# Interface mutations in a minibinder designed against EthD

The target is the ethyl tert-butyl ether degradation protein EthD from Sphingomonadaceae.

Target sequence: MLKIVVLMKKKAGMSRADFIDHYENVHSVLGRKYLGHLFLNYVRNYPQGPMLPGGAGESSTPYDCITEIWLRDEAALNEMRAIIARPDVSAVLKADEQLFQDKAESHFLIVEEHRDG

Starting binder sequence: QYVLDSEIREFIIFQIRIVVRKLKKGKGKPKEVAEEVEKIDLKKLSDKELAEVRLKVFKAYAEIDPDFSEEALEAIEELIEFLQ

A model of the two together, with the target as the first chain:
């Protein structure tokens, strides 16, 4: 199993509510349309604040969503990359990202997962 | 040679309308582009015509959005080359 983590910052000037609405009702729908058959899990986590509120020097996270995607294996990851590279898919997904996320401050990460147990 | 399915056409139309709304809040050439595009019945356009209108509005948006990704414009342009 492979895990992708997306650290996503919303577009400047967009409210948190509008960002969530766009991701849940537009962008995630596009993602499931093209890639949903590869996803073992697809979760959008919208931070509500730090675990320890009120600490001096603590700031709210720079990210407005932390997305988790689980794939079966490296073959599924390679297929995901191939689908995203299709001109018809890339043109729609990348254009939609510009409407609700700050791409320069957002990161798509393949993670090495370490678990207890 | 690609043909856009109807659901993707609706997403593209939705994207154009969002960008037009953003451009109309501004001024100058980007606002003029939005006003021109607003007069077009997008649902009647061919796939290629629709993709070209989208490129036009996203180019105008890139001029006023300091965070706009050039990679996104390249993807938008590439689609036009694959349409009939």
């Amino acid at each position: 199993m492979l895990k992708i983590v997306v650290l996503m910052k919303k577009k400047a000037g967009m409210s948190r509510a509008d960002f969530i609405d766009h991701y849940e009702n537009v962008h995630s729908v596009l993602g499931r349309k093209y890639l949903g058959h590869l996803f073992l899990n697809y979760v959008r986590n919208y931070p509500q604040g730090p675990m320890l509120p009120g600490g001096a020097g603590e700031s709210s996270t720079p990210y407005d969503c932390i997305t988790e995607i689980w794939l079966r294996d490296e073959a599924a990851l390679n297929e995901m990359r191939a689908i995203i590279a299709r001109p018809d898919v890339s043109a729609v997904l990348k254009a939609d990202e510009q409407l609700f996320q700050d791409k320069a401050e957002s990161h798509f990460l393949i993670v090495e997962e370490h678990r207890d147990g | 040679q690609y043909v856009l399915d109807s659901e993707i056409r609706e997403f593209i139309i939705f994207q154009i309308r969002i960008v037009v709304r953003k451009l109309k809040k501004g001024k100058g050439k980007p606002k003029e582009v939005a006003e021109e595009v607003e007069k077009i019945d997008l649902k009647k356009l061919s796939d290629k015509e629709l993709a070209e209108v989208r490129l036009k509005v996203f180019k105008a948006y890139a001029e006023i959005d300091p965070d706009f990704s050039e990679e996104a414009l390249e993807a938008i342009e590439e689609l036009i080359e694959f349409l009939q």

All structures and binding changes here are computed by a model that predicts and rates each variant's interface, and none is measured.

## 1. Binder positions 5, 11, 22 and 71

The first mutant is Asp5→Phe/Phe11→Ile/Lys22→Arg/Glu71→Gln. In the starting design, which is the baseline, Asp5 and Glu71 form salt bridges with the target's Lys33 and Lys94, Phe11 rests on its Val26 and Leu30, and Lys22 grazes its Leu99.

The mutant is predicted to bind worse. Ile11 adds target Val29 and Arg22 hydrogen-bonds to the Leu99 backbone, but Phe5 and Gln71 find no stable partner. The lost charge pairs may outweigh the gains.

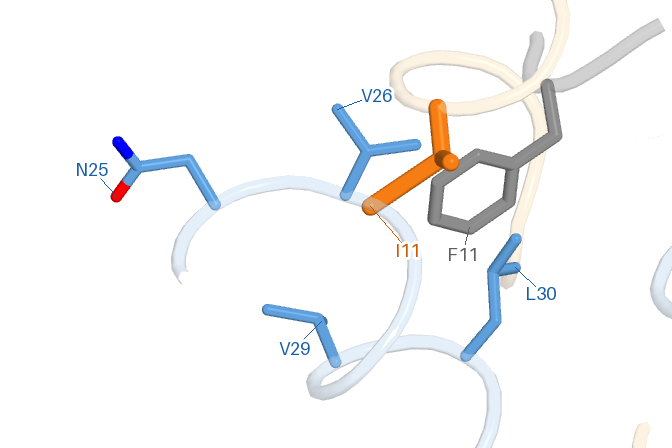
Phe11→Ile beside target Val26, Val29 and Leu30, with the old side chain gray, the new one orange and target residues blue. Throughout, dashed lines are the polar contacts of just the one model drawn; only those that persist from model to model count as bonds in the text.

## 2. Binder positions 8, 11, 18 and 72

Ile8→Trp/Phe11→Val/Ile18→Val/Ala72→Gln alters three hydrophobic residues of helix 1 and an alanine of helix 4. On the target, Ile8 meets Lys33 and Tyr34, Phe11 meets Val26 and Leu30, Ile18 meets Leu99, and Ala72 meets Lys94 and Gln98.

The modelled interface deteriorates. Gln72 hydrogen-bonds to Gln98, but Trp8 makes no lasting contact, Val11 moves to target Lys33 and Val92, and Val18 moves to Val26. Helix 1 appears to be reseated less favorably.

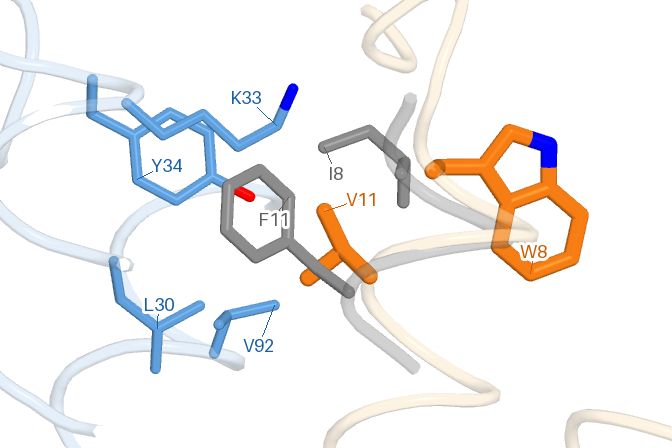
Phe11→Val and Ile8→Trp near target Leu30, Lys33, Tyr34 and Val92, with the old binder laid onto the new pose.

## 3. Binder position 18

Ile18→Arg puts a charge where helix 1 lies against the target's Leu99.

This is predicted to weaken binding, even though Arg18 keeps that contact and adds a hydrogen bond to target His22. A long, charged side chain probably fits beside leucine less well than isoleucine does.

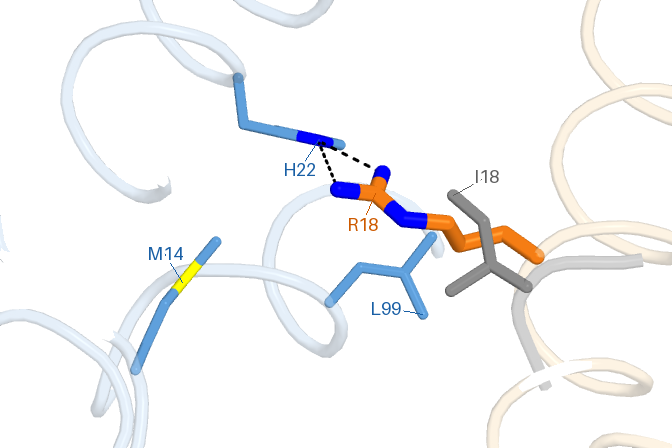
Ile18→Arg with target Met14, His22 and Leu99.

## 4. Binder positions 67, 68, 78 and 79

In Asp67→Trp/Phe68→His/Glu78→Lys/Leu79→Lys, the two loop residues originally sit by the target's Asp102 and Gln98, respectively. On helix 4, Glu78 touches target Pro87, and Leu79 touches Asp88 and Ala91.

The mutant scores far below the baseline, and the model cannot place it reliably. Losing the hydrophobic Phe68 and Leu79 is a plausible cause, but no single mutation can be blamed.

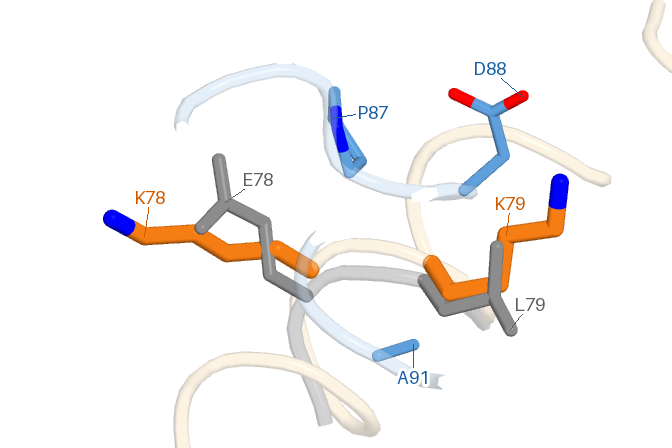
Leu79→Lys and Glu78→Lys with target Pro87, Asp88 and Ala91.

## 5. Binder position 5

Asp5→Gln neutralizes the loop residue that pairs with the target's Lys33.

The mutant is predicted to bind worse. Gln5 has no consistent partner, while binder Ala75 picks up target Ala91. The salt bridge likely helps hold the N-terminal loop in this baseline.

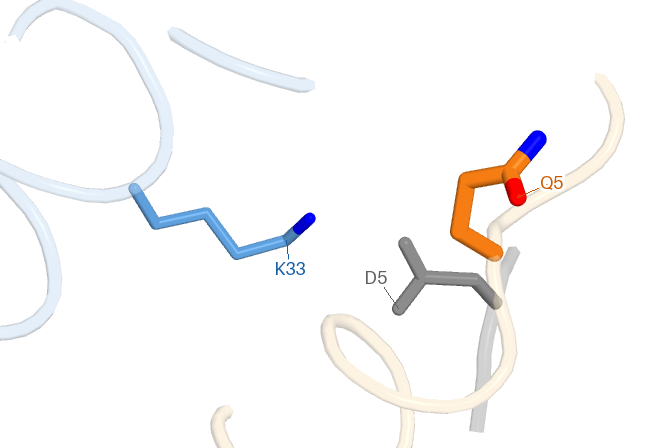
Asp5→Gln beside target Lys33.

## 6. Binder positions 2, 11, 15 and 71

Next comes Tyr2→Phe/Phe11→Tyr/Gln15→Lys/Glu71→Asp. Tyr2 only brushes the target's Pro87, Phe11 covers its Val26 and Leu30, and Glu71 pairs with its Lys94. Gln15 hydrogen-bonds to the backbone of target Val92 and leans on Leu99.

The modelled interface deteriorates sharply, leaving no trustworthy binding geometry. Placing a hydroxyl and a charge near hydrophobic target residues could be costly, although the four effects cannot be separated.

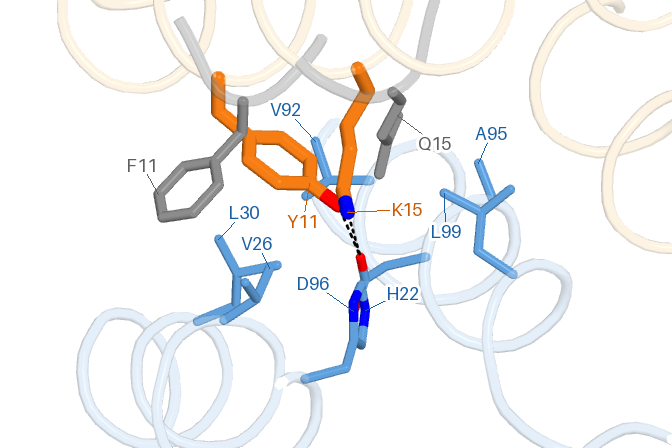
Phe11→Tyr and Gln15→Lys among target Val26, Leu30, Val92 and Leu99.

## 7. Binder positions 7, 14, 18 and 78

Glu7→Asp/Phe14→Met/Ile18→Val/Glu78→Trp changes the residues that contact the target's Lys33, Val26, Leu99 and Pro87, respectively.

The combination scores below the baseline. Asp7 keeps the salt bridge and Met14 keeps Val26, but Val18 hardly reaches Leu99 and Trp78 makes no stable contact. Binder Gln15 also leaves Leu99, so thinner coverage of that leucine may contribute.

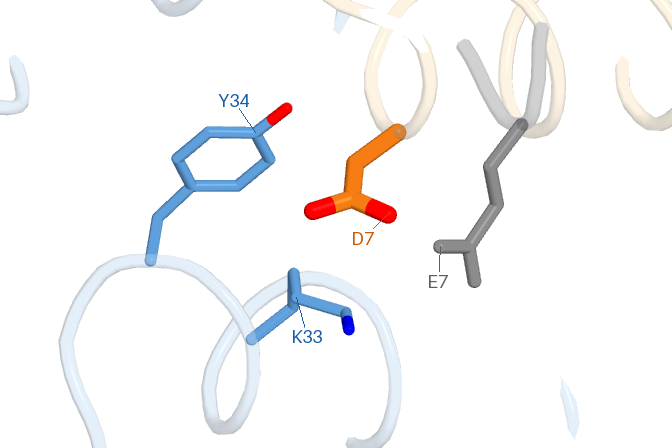
Glu7→Asp with target Lys33 and Tyr34.

## 8. Binder position 71

Glu71→Trp replaces the helix 4 residue that lies along the target's Lys94 and forms a salt bridge with it.

Predicted binding weakens greatly. Trp71 touches both Lys94 and Lys103 of the target but cannot offset either charge, which suggests that an acidic partner matters more here than added surface.

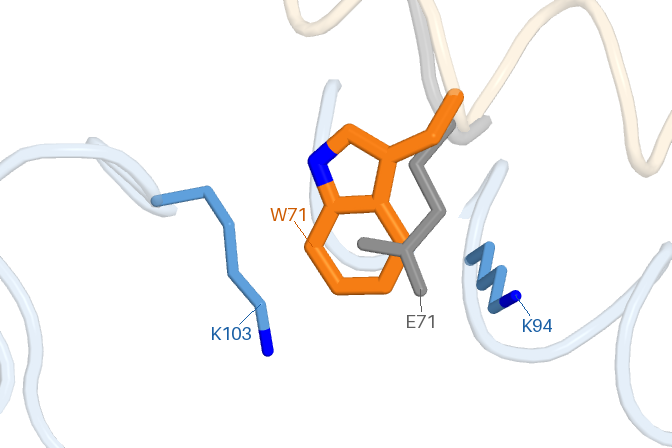
Glu71→Trp with target Lys94 and Lys103.

## 9. Binder positions 5, 18, 69 and 82

In Asp5→Phe/Ile18→Leu/Ser69→Ala/Phe82→Tyr, the original residues contact the target's Lys33, Leu99, Gln98 and Pro87, in that order, with Ser69 bonding through its backbone.

This mutant is predicted to bind much worse. Leu18 and Ala69 preserve their contacts, whereas Phe5 and Tyr82 do not. The unmutated Glu71 also loses target Lys94, so two missing salt bridges may explain the drop.

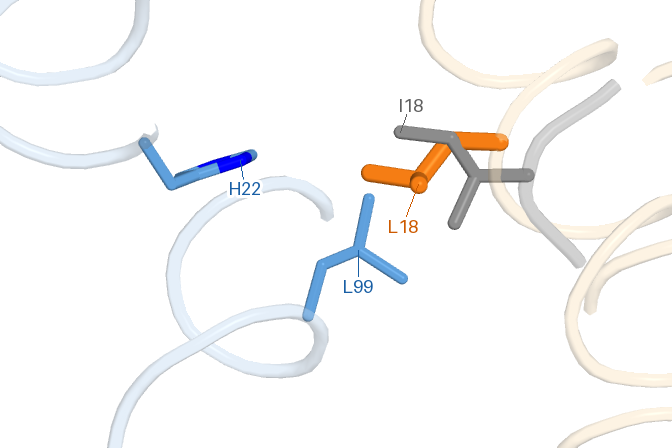
Ile18→Leu with target His22 and Leu99.

## 10. Binder position 72

Ala72→Val enlarges a small helix 4 residue facing the target's Lys94 and Gln98.

The modelled interface rates about the same, and the baseline stays. Val72 also reaches target Ala95, and binder Asp65 and Asp67 gain hydrogen bonds to Gln98. There seems to be room for valine, but no clear benefit.

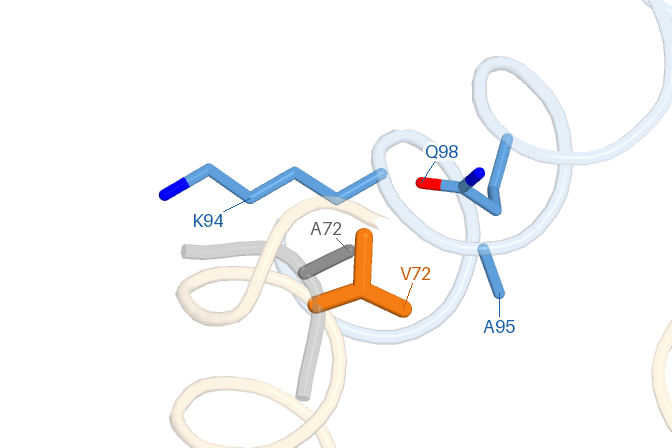
Ala72→Val with target Lys94, Ala95 and Gln98.

## 11. Binder position 2

Tyr2→Met changes an N-terminal loop residue that scarcely touches the target's Pro87.

The modelled interface improves greatly, and this mutant becomes the baseline. Met2 settles against target Pro87 and Asp88, and binder Phe11 gains Val92. Flexible methionine probably fits where the rigid ring could not. Binder Asp5 loses its salt bridge and Arg54 its hydrogen bond to the target's Ala91 backbone, so neither is indispensable.

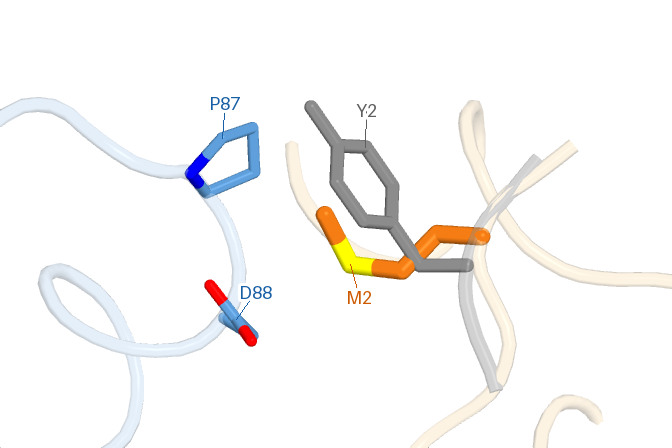
Tyr2→Met with target Pro87 and Asp88.

## 12. Binder position 58

Phe58→Tyr adds a hydroxyl to the helix 3 ring that rests on the target's Ala95 and Leu99.

Predicted binding is essentially unchanged, and the mutation is not kept. Tyr58 hydrogen-bonds to the Ala95 backbone and trades Leu99 for target Gln98, while binder Ala72 loses Lys94. Gains and losses may cancel.

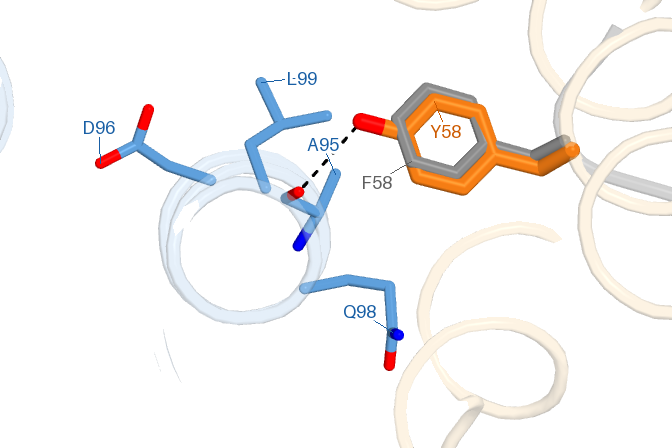
Phe58→Tyr with target Ala95, Gln98 and Leu99.

## 13. Binder positions 7, 75, 79 and 82

Glu7→Ala/Ala75→Tyr/Leu79→Asn/Phe82→Trp removes the acid paired with the target's Lys33 and remodels helix 4. There, Ala75 meets target Lys94, Leu79 meets Pro87, Asp88 and Ala91, and Phe82 meets Pro87.

The mutant scores below the baseline. Tyr75 adds target Ser90 and Trp82 adds Asp88, but Ala7 forms no salt bridge and Asn79 loses Asp88. Binder Met2 also leaves Pro87 and Asp88, possibly crowded out by the tryptophan.

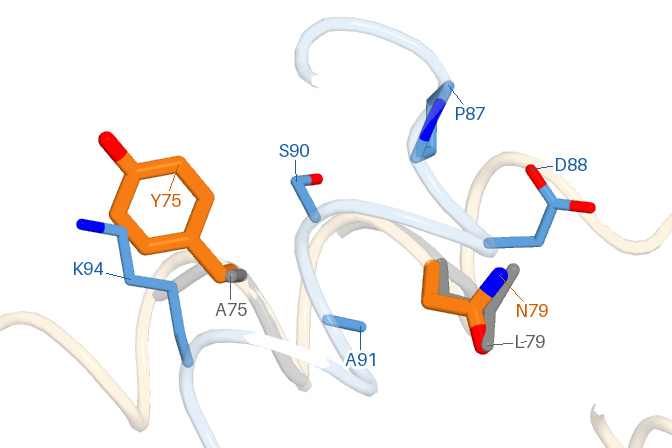
Leu79→Asn and Ala75→Tyr with target Pro87, Asp88, Ser90, Ala91 and Lys94.

## 14. Binder positions 7, 8, 18 and 72

In Glu7→Lys/Ile8→Val/Ile18→Thr/Ala72→Lys, two lysines are introduced and two isoleucines shortened. On the target, Glu7 pairs with Lys33, Ile8 touches Tyr34 and Asp88, Ile18 touches Leu99, and Ala72 touches Lys94 and Gln98.

The set is predicted to weaken binding severely. Lys7 bonds only to the Lys33 backbone, Val8 loses Tyr34, Thr18 shifts to target Val26, and Lys72 keeps only Gln98. Met2 again disengages. Repulsion from the target's lysines and poorer packing may both contribute.

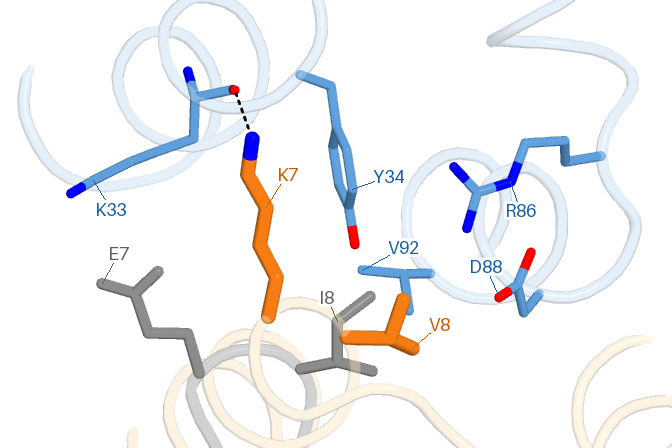
Ile8→Val and Glu7→Lys with target Lys33, Tyr34 and Asp88.

## 15. Binder positions 5, 8, 11 and 54

The mutations here are Asp5→Tyr/Ile8→Leu/Phe11→Thr/Arg54→Lys. Asp5 now only skims the target's Lys33 and Tyr34. Ile8 lies on target Tyr34 and Asp88, Phe11 on Leu30 and Val92, and Arg54 on Ala91.

The mutant is predicted to bind worse. Tyr5 has no stable partner, but Leu8 adds Val92, Thr11 keeps both neighbors, and Lys54 hydrogen-bonds to the Ala91 backbone. These contacts do not readily explain the decline, though threonine offers less hydrophobic surface than phenylalanine.

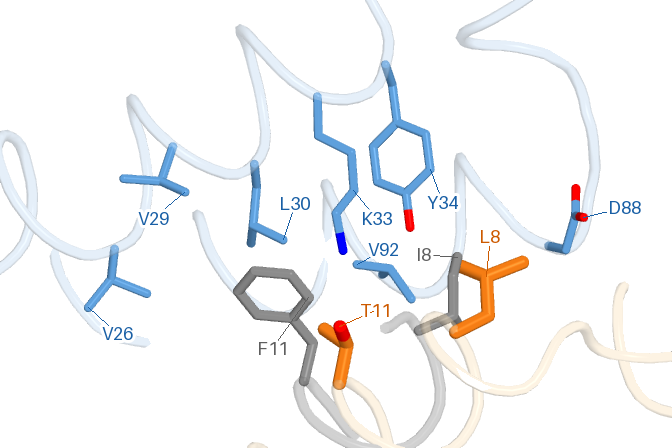
Ile8→Leu and Phe11→Thr with target Leu30, Tyr34, Asp88 and Val92.

## 16. Binder position 67

Asp67→Thr removes a loop charge that sits near the like-charged Asp102 of the target.

The mutant scores level with the baseline and is not carried forward. Thr67 rests against Asp102 and hydrogen-bonds to target Lys11. Relieving the repulsion apparently adds little by itself.

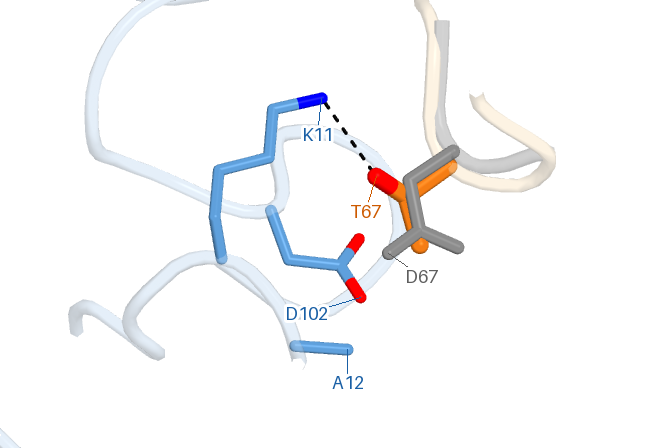
Asp67→Thr with target Lys11, Ala12 and Asp102.

## 17. Binder position 15

Gln15→Leu exchanges a polar helix 1 residue for a hydrophobic one. The glutamine hydrogen-bonds to the target's Val92 backbone and touches its Leu99.

The modelled interface deteriorates drastically, and the binder's placement becomes uncertain. Leucine cannot supply the hydrogen bond, which probably fixes the position of helix 1. Mutant 6, with lysine here, is consistent with a specific need for the amide.

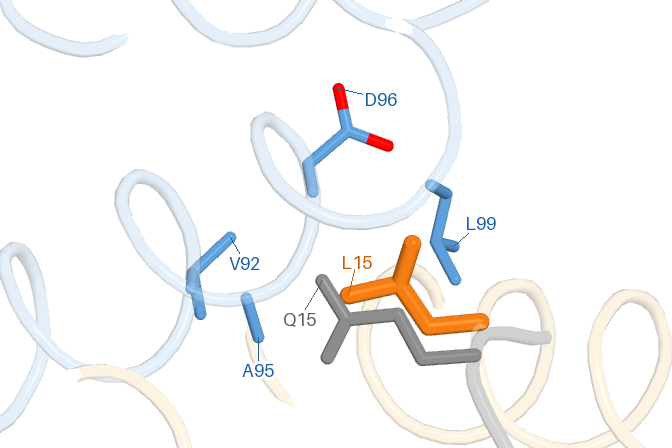
Gln15→Leu with target Val92, Ala95, Asp96 and Leu99.

## 18. Binder positions 8, 58, 67 and 82

Ile8→Met/Phe58→Tyr/Asp67→Thr/Phe82→Ala combines two previously tested mutations with two new ones. On the target, Ile8 contacts Tyr34 and Asp88, Phe58 contacts Ala95 and Leu99, Asp67 lies near Asp102, and Phe82 contacts Pro87.

The mutant is predicted to bind better and becomes the baseline. Met8 extends to target Val92, Tyr58 hydrogen-bonds to the Ala95 backbone, Thr67 bonds to Lys11, and Ala82 still reaches Pro87. Binder Tyr61 also engages target Gln98. Since Tyr58 and Thr67 were each neutral alone, the gain may come from Met8, Ala82 or the combination.

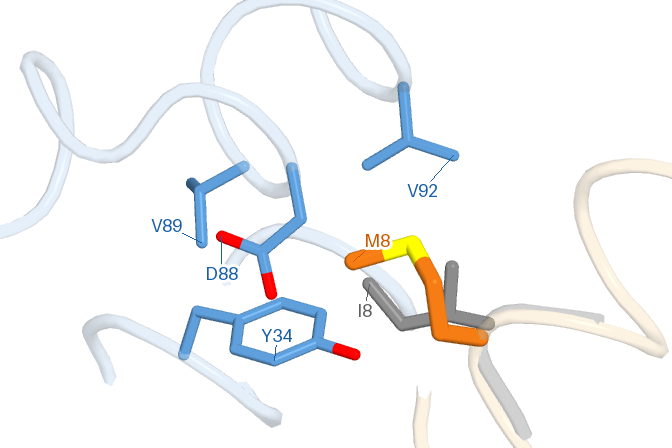
Ile8→Met with target Tyr34, Asp88, Val89 and Val92.

## What the predictions favor against EthD

The best design carries Tyr2→Met/Ile8→Met/Phe58→Tyr/Asp67→Thr/Phe82→Ala. It is predicted to bind far better than the start, with a confidently modelled interface.

Final binder sequence: QMVLDSEMREFIIFQIRIVVRKLKKGKGKPKEVAEEVEKIDLKKLSDKELAEVRLKVYKAYAEIDPTFSEEALEAIEELIEALQ

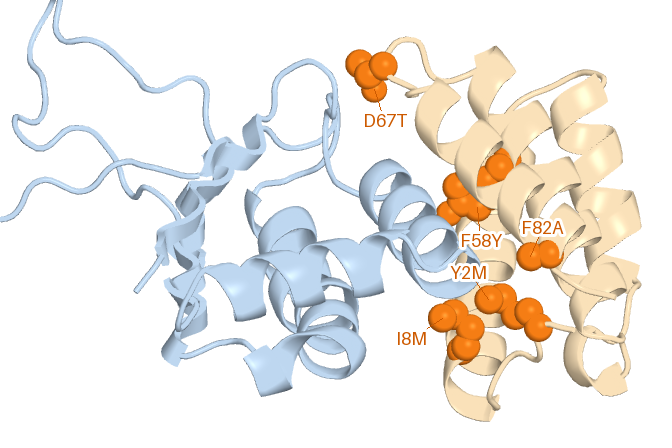
The final complex, with the target pale blue, the binder pale orange and the side chains that differ from the start as orange spheres.

Single mutations give the firmest guidance. The predictions favor methionine at binder position 2 against the target's Pro87 and Asp88, glutamine at 15 for its Val92 backbone, isoleucine at 18 against its Leu99, and glutamate at 71 opposite its Lys94.

Combined mutations suggest, less firmly, keeping an acid at binder position 7 for target Lys33, a medium-sized hydrophobic residue at 8 near Tyr34 and Val92, phenylalanine at 11 over Leu30, and leucine at 79 beside Ala91. Binder positions 58, 67 and 72 tolerate tyrosine, threonine and valine, respectively, and 82 can be as small as alanine.

The predictions argue against replacing the binder's Gln15, putting charges on hydrophobic patches, facing target lysines with more lysines, and trading a salt bridge for aromatic bulk. Extra contacts alone are a poor guide to a better modelled interface.